Mutating an antibody against a Borreliella burgdorferi coiled-coil protein

The target is a coiled-coil domain-containing protein from Borreliella burgdorferi, or possibly one domain of it. The site is largely helical, with hydrophobic side chains set among charged ones and a loop alongside. The binder is an antibody Fv made of VH and VL, each numbered sequentially along its chain. Every structure and binding effect described here is a computational prediction, not a measurement.

Target sequence: MEIEKNQSEIEKNQSEIEKNQSEIEKNQSEIEKNQSEIVKKQSEIVKKQTKLKRKQLKIELEKKQLELKKIIEKQLHQLEIEFTRVCLLYEAVHYLNLKLNNYSQKKLLKFYNEILEKNNQNSCDLQTMKKYLDILEKTKTIVKLSFKNKPTYMIYYKINYPFKGFSSTLQDYYLLISDKLKQQLEQNDPTTI

Starting design: VH: QVQLQQSAAELARPGASVKMSCKASGYYFRFIPIHWVKQRPGQGLEWIGYINLGNGYTEYNQNFKDKTTLTADKSSSTAYMQLNSLTSEDSAVYYCARIFFQSRKSYWGQGTLVTVSA VL: DIVLTQSPASLAVSLGQRATISCRASESLSYDGLIRLNWFQQTPGQPPKLLIYGASNLASGVPARFSGSGSGTDFSLNIHPMEEDDTAMYFCQQLKNERITFGGGTKLEIK

In silico complex, binder last:
């Protein structure tokens, strides 16, 4: 009687242990499943974040290229305006030289502004005209003549003879600048690589 | 983009005159001259002259000064070349071009074919 | 006017080999420290295309197998390696005195 009672309790305790082990294994399997789903979701989030970052970088690059294009186009337009105005100064020097052996800078400026007005151009100040004269001298389109016995405000510019309506050295000067600007547009195309 | 668009091919009789056009478009500096160049079939290139659209100045090759007249229309950015007293020697392709010395590019029209036949 | 003499008038070169075209000017083409000589390529039915400007500088979009050299009165255009698309006429051109002259041209073919 006592042996049979002890055997029955051992069997009951073994059944409870087996039930608890089965429950632990079930909980462990559920944890492993949940961990696997978390890793999968983390991988999906990383992929989405990588895709968004790549899209954002592409948009930012395109915006920078558009801004650079606008800057360069504005610079090219300003360069064309300056070239026109320097060419008109070259003509002003030529035509004034047909009438006078020397002149003041103020007289040249007055005559230049008359030519600018006839060509639908804004007026020019003395400092800007001096800059344009320096470009004409640098390109050897004109040569400033010095007179030992004349006041420094009296000037004369010799046209490199004959006057041909243009100067190839002046043309080359502006085209070199223009070509460098255009080359910057080509180097920054976002579709390359 | 700079482009030079030339007028269509011309068929003419000896003694006649023809006038062709060259229209500039794009980033155009109007004070840069347009040059004209002749090329007979299978032959080299001959410079005819230039015109400055900004001020109307012209320069000619001496061999062409009695044959050609260069004119311009500033408002349309168009240069014109007229050939006078046509002979068979004037049968050629005529190009307009913007030719530079220190530039990575030059710009040429597609050419205008002139055919002179009796 | 400045005379430009090209040689040879015709040249046949095997694929991958070197082609050399010479241009001689009747006077120096140096002006203000710059050399006023260009090289042009022309295929049949097309306008001339700029290859080399200022004797030695590559034009836009021109492959590095083209090169130019020379100074004073003697200039060369080199093509190495020769490719099928290089079959064309080649001209030197000067613009020293606002007046243009061209060399007589060189016809380049694959041997």
């Amino acid at each position: 009687m006592e042996i049979e009672k002890n055997q029955s309790e051992i069997e009951k305790n073994q059944s409870e242990i087996e039930k608890n082990q089965s429950e632990i294994e079930k909980n462990q399997s559920e944890i492993e499943k949940n961990q696997s789903e978390i890793v999968k979701k983390q991988s999906e989030i990383v992929k989405k974040q990588t895709k968004l970052k790549r899209k954002q970088l592409k948009i930012e690059l395109e915006k920078k290229q558009l801004e650079l294009k606008k800057i360069i186009e504005k610079q090219l337009h300003q360069l064309e305006i300056e070239f026109t105005r320097v060419c008109l100064l070259y003509e002003a020097v030529h035509y004034l030289n047909l009438k006078l052996n020397n002149y003041s800078q103020k007289k040249l400026l007055k005559f230049y502004n008359e030519i600018l007005e006839k060509n639908n151009q804004n007026s020019c100040d003395l400092q800007t005209m001096k800059k344009y004269l320096d470009i004409l001298e640098k390109t050897k389109t004109i040569v400033k003549l010095s007179f030992k016995n004349k006041p420094t405000y009296m000037i004369y510019y010799k046209i490199n003879y004959p006057f041909k309506g243009f100067s190839s050295t002046l043309q080359d000067y502006y085209l070199l600048i223009s070509d460098k600007l255009k080359q910057q547009l080509e180097q920054n195309d976002p579709t390359t690589i | 983009q700079v482009q030079l668009q030339q007028s269509a091919a011309e068929l003419a009789r000896p003694g006649a005159s023809v006038k062709m056009s060259c229209k500039a478009s794009g980033y155009y500096f109007r004070f840069i001259p347009i040059h004209w160049v002749k090329q007979r079939p299978g032959q080299g290139l001959e410079w005819i002259g230039y015109i400055n659209l900004g001020n109307g100045y012209t320069e000619y090759n001496q061999n062409f000064k009695d044959k050609t007249t260069l004119t311009a229309d500033k408002s349309s950015s168009t240069a014109y070349m007229q050939l006078n007293s046509l002979t068979s020697e004037d049968s050629a392709v005529y190009y307009c071009a913007r030719i530079f010395f220190q530039s990575r590019k030059s710009y040429w029209g597609q050419g205008t074919l002139v055919t002179v036949s009796a | 006017d400045i005379v430009l003499t090209q040689s040879p008038a015709s040249l046949a070169v095997s694929l991958g080999q070197r082609a050399t075209i010479s241009c001689r000017a009747s006077e120096s083409l140096s002006y203000d420290g710059l050399i006023r000589l260009n090289w042009f390529q022309q295929t049949p039915g097309q306008p001339p295309k700029l290859l080399i400007y200022g004797a030695s500088n590559l034009a836009s979009g021109v492959p590095a197998r083209f090169s130019g050299s020379g100074s004073g009165t003697d200039f060369s255009l080199n093509i190495h390696p020769m490719e099928e698309d290089d079959t064309a006429m080649y001209f030197c051109q000067q613009l020293k005195n606002e007046r243009i002259t061209f060399g007589g041209g060189t016809k380049l073919e694959i041997k």

At the start, VH CDR-H1 lies against a helical patch around target Phe83, and CDR-H2 follows the target loop from Phe163 to Phe166. CDR-H3 and the VL loops meet the stretch from target Ser168 to Asp179. Each variant is made from, and compared with, the running best, initially this starting design.

The first variant combines VH Tyr57Phe and VH Phe100Val, and predicted binding is stronger. Without its hydroxyl, the ring at VH 57 still rests on target Lys164 and Gly165, though it leaves Phe163 in this model. VH Val100 keeps the old phenylalanine's contact with target Leu175 and gives up Gln171. Elsewhere, VH Tyr27 reaches target Leu76 and VL Tyr31 reaches target Tyr161. A smaller hydrophobic residue in CDR-H3 may let the loops settle more closely, but neither mutation can claim the gain alone. Both enter the running best.

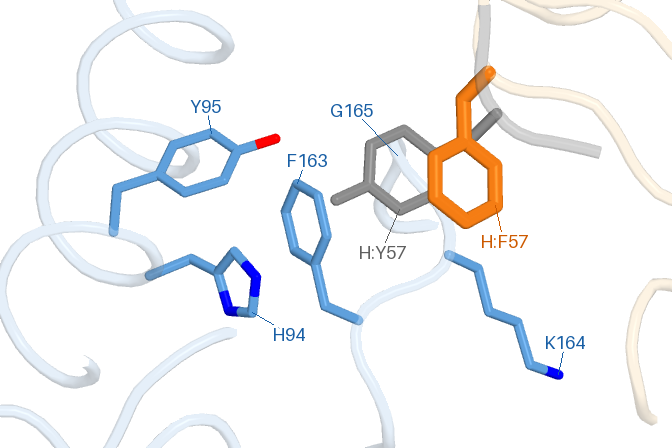
VH Tyr57Phe near target Tyr95, Phe163, Lys164 and Gly165, with the old side chain gray, the new one orange and target residues blue. Only one of the repeated predictions is pictured each time, with dashes for its possible hydrogen bonds; some don't hold up in repeat predictions, and the text doesn't count them.

With VH Pro33Ile, predicted binding is far weaker. The proline, in CDR-H1, sits against target Phe166, whereas the variant cannot be placed on the target with confidence. Isoleucine is also hydrophobic, so the likely issue is shape: proline is compact and restricts the backbone in a way that a branched side chain does not.

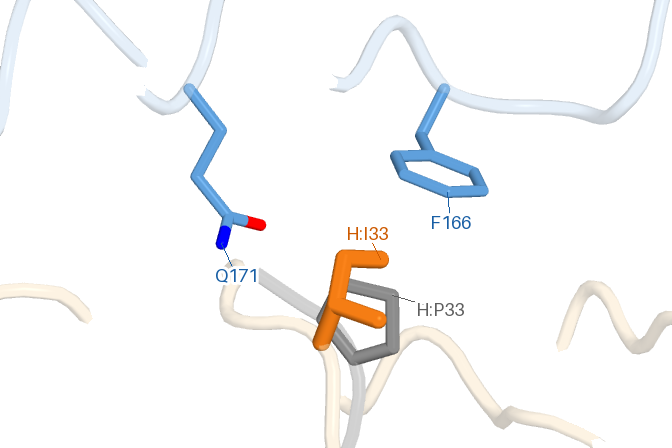
VH Pro33Ile beside target Phe166 and Gln171.

Pairing VH Phe29Gln with VH Phe101Tyr is computed to be unfavorable. VH Phe29 nestles among target Leu79, Glu80, Phe83 and Ser178, while glutamine only grazes Glu80. In CDR-H3, the tyrosine lies against target Ser168 and Asp172, more contact than the phenylalanine made. The salt bridge from VH Arg30 to target Glu80 disappears, as does VL Tyr31's contact with target Tyr161. Withdrawing a nonpolar ring from between the helices is the more plausible cost.

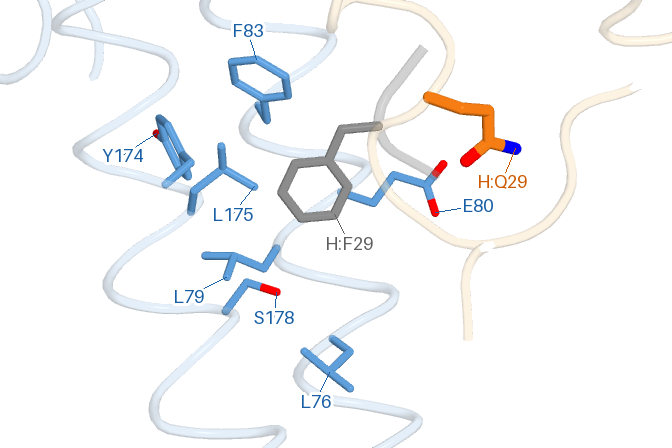
VH Phe29Gln among target Leu79, Glu80, Phe83, Leu175 and Ser178.

VH Tyr28Asp with VH Tyr50Trp leaves predicted binding about the same. The tyrosine at VH 28 hardly reaches target Glu80, and the aspartate forms a salt bridge with target Lys182. In CDR-H2, tryptophan still covers target Phe166 but lacks the tyrosine's hydrogen bond to the Lys164 backbone. The VH Arg30 salt bridge is lost as well, so gains and losses may cancel. Neither mutation is kept.

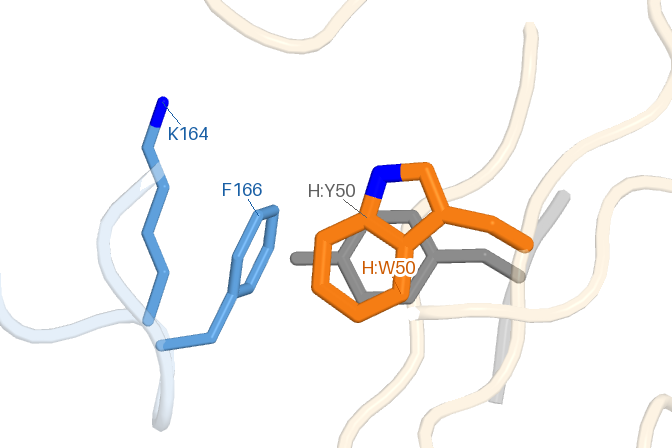
VH Tyr50Trp next to target Lys164 and Phe166.

Predicted binding becomes much weaker when VH Tyr28Gly accompanies VH Asn52His. No reliable pose emerges, leaving only the old contacts to reason from. VH Tyr28 makes little contact, but VH Asn52 hydrogen bonds to the backbone of target Gly165. Such a bond depends on precise reach, which a histidine ring may not reproduce. Glycine could also loosen CDR-H1.

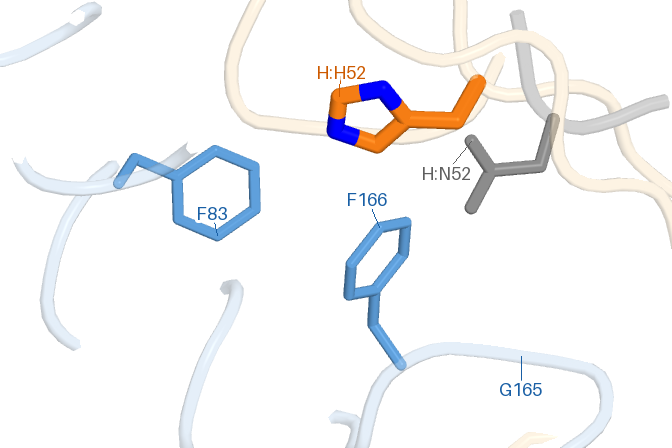
VH Asn52His near target Phe83, Gly165 and Phe166.

The combination of VH Tyr27Ser and VH Asn52Trp is computed to be strongly unfavorable. The binding mode is again uncertain. Serine is probably too short to replace the tyrosine's packing on target Glu73 and Leu76, and tryptophan is very large for the asparagine's place against target Gly165. Both larger residues at VH 52 accompany a steep decline, suggesting limited room, although each comes with a second mutation.

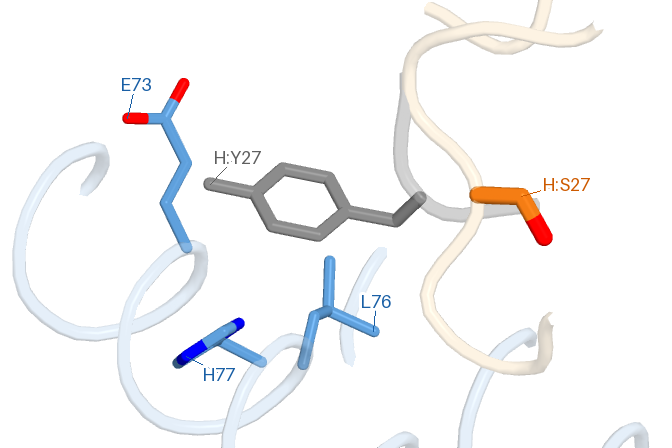
VH Tyr27Ser, overlaid on the earlier design's pose, with target Glu73, Leu76 and His77.

For VH Phe31Ser together with VH Pro33Val, predicted binding is far weaker. VH Phe31 normally spreads over target Phe83, Thr84, Cys87 and Leu88, a mostly nonpolar helix face that serine could hardly cover. Valine, like isoleucine earlier, removes the proline ring beside target Phe166. With no trustworthy model of this complex, either change or both could be responsible.

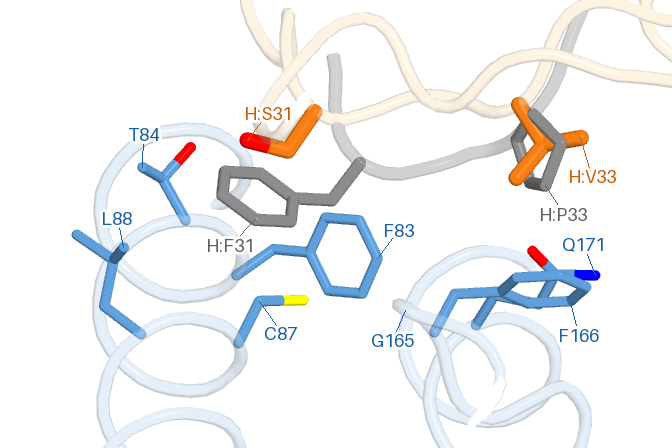
VH Phe31Ser and VH Pro33Val, overlaid on the earlier design's pose, with target Phe83, Thr84, Cys87, Leu88 and Phe166.

The single mutation VL Leu34Lys is computed to be favorable. Neither side chain at this CDR-L1 position touches the target consistently, so the contacts do not explain the gain. Lysine may suit solvent exposure better, or complement the nearby acidic target surface from a distance. It joins the running best.

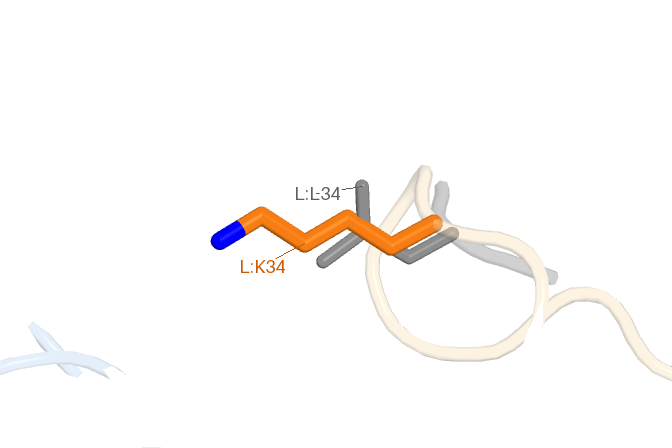
VL Leu34Lys, with no target residue close enough to be drawn.

VH Arg104Lys and VL Arg36Tyr together give weaker predicted binding. The backbone of VH Arg104 hydrogen bonds to target Asp179, which the lysine scarcely contacts. VL Arg36 makes a hydrogen bond to target Ser168 and a salt bridge with Asp172, and tyrosine retains neither. A new hydrogen bond from VH Tyr27 to target Glu73 does not compensate. The decline probably reflects a looser hold on these two aspartates.

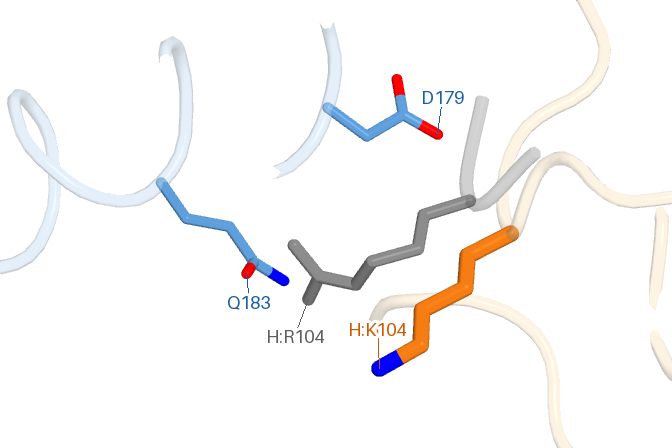
VH Arg104Lys near target Asp179 and Gln183.

Predicted binding is also weaker with VH Tyr27Leu plus VL Arg36Trp. Leucine shifts the VH 27 contact from target Glu73 to Leu76. Tryptophan leans on target Ser168 and Thr169 but loses the arginine's hydrogen bond and salt bridge. VL Lys34 now pairs with target Asp172, yet the variant still trails. Arginine's ability to engage a hydroxyl and a carboxylate at once may be hard to replace.

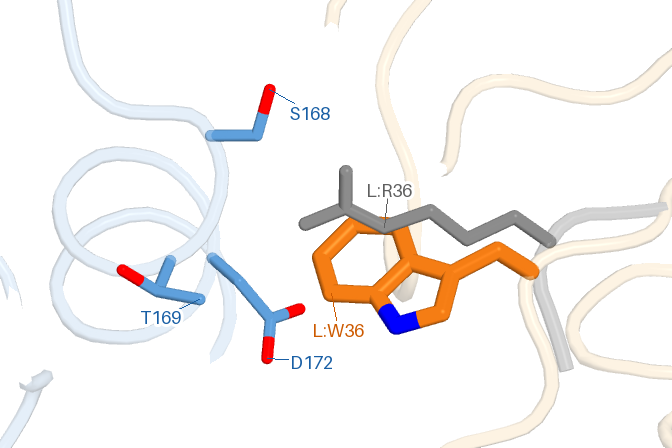
VL Arg36Trp with target Ser168, Thr169 and Asp172.

The reversion VH Phe57Tyr, made alongside VL Leu95Ile, is computed to be roughly neutral. In these models either ring lies along target Phe163, Lys164 and Gly165, and neither residue at VL 95, in CDR-L3, makes lasting contact. CDR-L1 loses some packing on target Thr169 and Lys140. The hydroxyl at VH 57 thus seems to matter little, which points tentatively to VH Val100 as the source of the first variant's gain. The running best is unchanged.

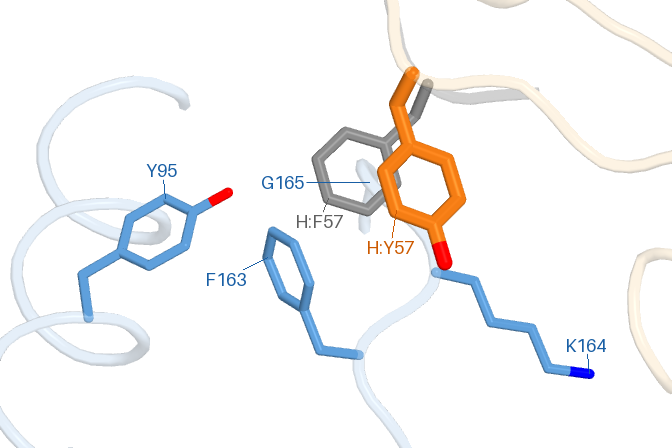
VH Phe57Tyr alongside target Tyr95, Phe163, Lys164 and Gly165.

Introducing VH Phe31Leu with VL Glu98Asp weakens predicted binding. Leucine keeps target Phe83, Thr84 and Cys87 but no longer reaches Leu88. In CDR-L3, aspartate preserves the glutamate's salt bridge with target Lys164 and its contact with Phe166, but drops the hydrogen bond to Ser168. Both mutations conserve chemical character while shortening the side chain, so reach appears to matter in at least one place.

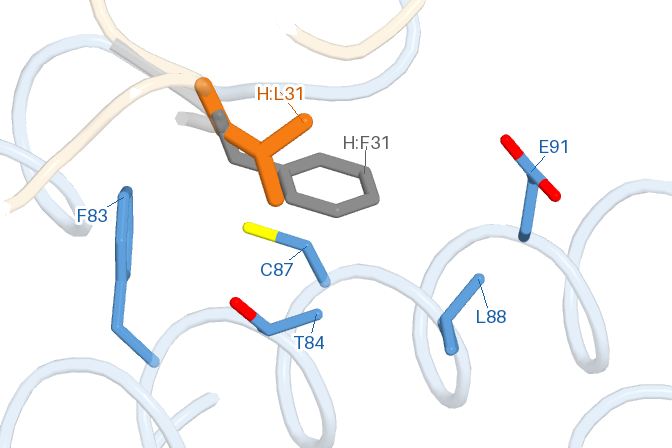
VH Phe31Leu facing target Phe83, Thr84, Cys87, Leu88 and Glu91.

VH Tyr50Asp with VH Gly54Asn is computed to be highly unfavorable. The aspartate gains a salt bridge with target Lys164 but surrenders both the tyrosine's backbone hydrogen bond and its packing on Phe166. VH Gly54 just brushes target Asn119, and asparagine finds no stable partner. Since the variant with tryptophan at VH 50 lost that hydrogen bond without an overall penalty, aromatic cover for target Phe166 looks the more important role. Replacing glycine might also strain the CDR-H2 turn.

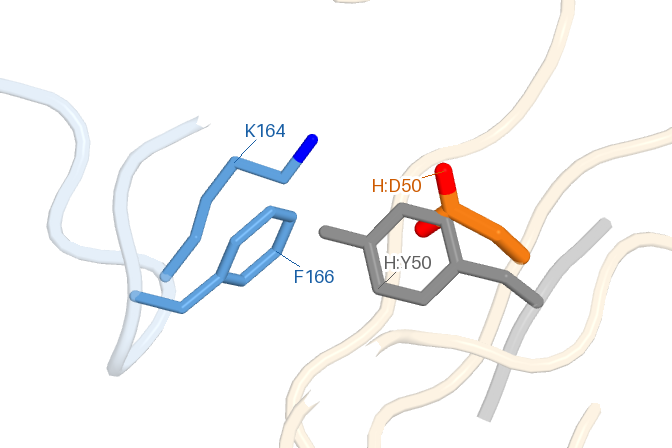
VH Tyr50Asp next to target Lys164 and Phe166.

When VH Val100Leu is combined with VL Arg36Asn, predicted binding is much weaker. Leucine contacts target Leu175 as valine does, but asparagine loses the arginine's bonds to target Ser168 and Asp172. The losses spread: VH Phe31 leaves target Leu88, VH Tyr50 releases the target Lys164 backbone, and VH Asn55 no longer bonds to target Glu91. This suggests a shift of the whole Fv, perhaps from added bulk, the missing arginine, or both.

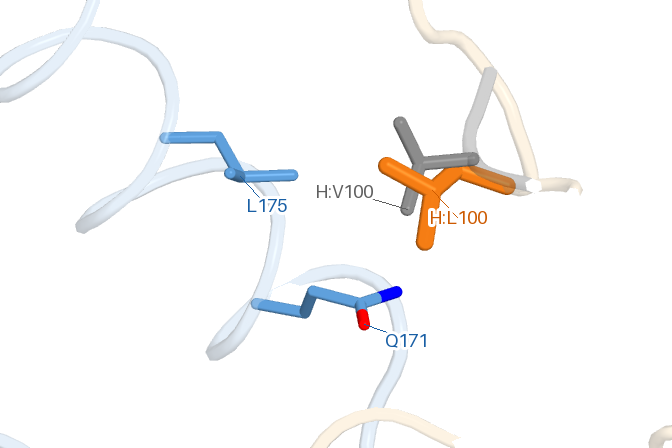
VH Val100Leu near target Gln171 and Leu175.

The pair VH Phe31Tyr and VH Val100Lys is computed to be unfavorable. Tyrosine loses target Leu88, although its backbone now hydrogen bonds to target Gln171. Lysine retains target Leu175 and adds hydrogen bonds to Ser168 and Gln171 and a salt bridge with Asp172. Meanwhile, the hydrogen bonds of VH Tyr50 and VH Arg104 vanish. New polar contacts need not help, because burying polar groups costs hydration and can displace existing bonds.

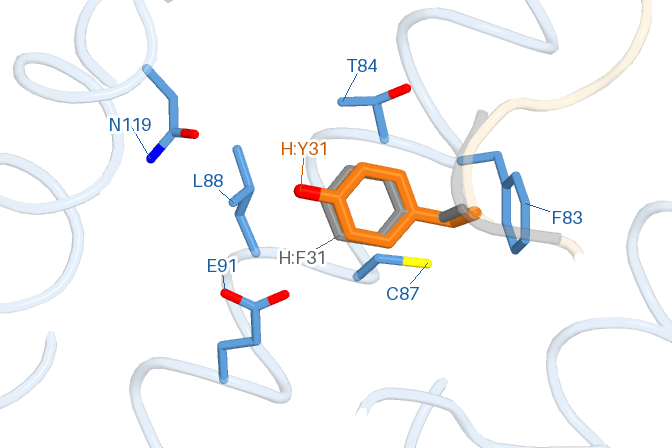
VH Phe31Tyr facing target Phe83, Thr84, Cys87, Leu88, Glu91 and Asn119.

Predicted binding hardly changes with VH Phe29Leu and VL Tyr31Leu. The VH leucine keeps target Glu80 and Phe83 and trades Leu79 and Ser178 for Tyr174. The VL leucine loses the tyrosine's contacts with target Tyr161 and Thr169, while VL Asp32 swaps its salt bridge with target Lys140 for a hydrogen bond to Tyr161. Set beside the glutamine variant, this suggests that VH 29 needs hydrophobicity more than aromaticity, and that CDR-L1 can rearrange. Neither mutation is carried forward.

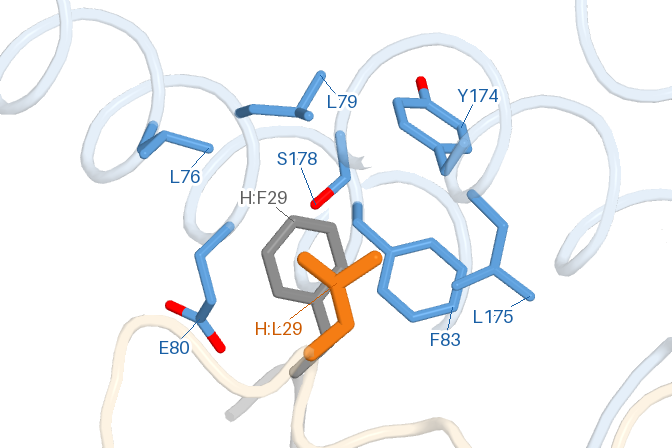
VH Phe29Leu among target Leu79, Glu80, Phe83, Tyr174 and Ser178.

VH Lys105Glu with VL Leu95Ser yields stronger predicted binding. The charge reversal in CDR-H3 exchanges a salt bridge with target Glu186 for one with Lys182, though it puts the glutamate near the like-charged target Asp179. VL 95 still has no consistent contact. VH Phe29 and VH Ser103 gain packing on target Leu175, and VH Tyr27 on target His77. The glutamate may ease repulsion between VH Arg98 and target Lys182, but an indirect effect of the serine cannot be excluded. Both mutations enter the running best.

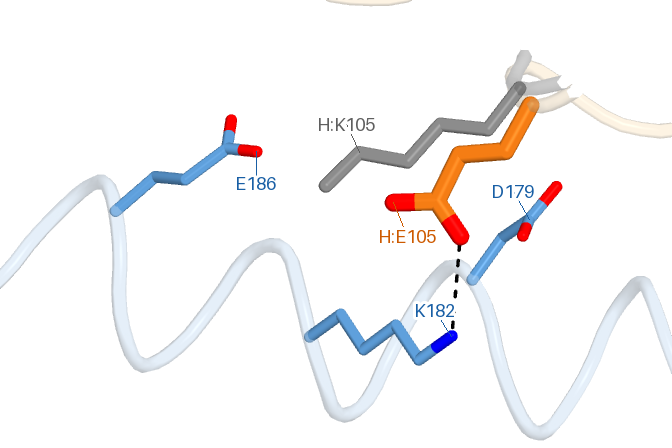
VH Lys105Glu with target Asp179, Lys182 and Glu186.

This design is the best overall, with a confidently modelled interface and far stronger predicted binding than the start. It carries VH Tyr57Phe, Phe100Val and Lys105Glu, and VL Leu34Lys and Leu95Ser.

Final design: VH: QVQLQQSAAELARPGASVKMSCKASGYYFRFIPIHWVKQRPGQGLEWIGYINLGNGFTEYNQNFKDKTTLTADKSSSTAYMQLNSLTSEDSAVYYCARIVFQSRESYWGQGTLVTVSA VL: DIVLTQSPASLAVSLGQRATISCRASESLSYDGKIRLNWFQQTPGQPPKLLIYGASNLASGVPARFSGSGSGTDFSLNIHPMEEDDTAMYFCQQSKNERITFGGGTKLEIK

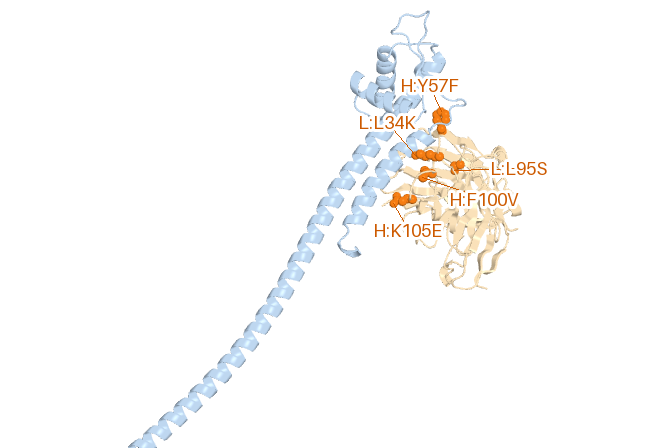
The whole final complex, with the target pale blue, the binder pale orange and side chains that differ from the start as orange spheres.

The predictions favor a binder that covers the target's nonpolar surfaces closely: phenylalanine at VH 31 across target Phe83 to Leu88, a hydrophobic residue at VH 29, and compact valine at VH 100 against target Leu175. Along the target loop, they favor proline at VH 33 and an aromatic ring at VH 50 on Phe166, asparagine at VH 52 for the Gly165 backbone, and either phenylalanine or tyrosine at VH 57.

Around this core, the favored charges are arginine at VL 36 for target Asp172, arginine at VH 104 near target Asp179 and Glu186, glutamate at VL 98 for target Lys164, and glutamate at VH 105 for target Lys182. Lysine is also favored at VL 34, although it makes no steady contact. Most of these preferences are inferred from paired mutations. The changes to avoid are replacing VH Pro33 or VL Arg36, enlarging VH 52, and trading hydrophobic packing for polar contacts, even when a new salt bridge appears.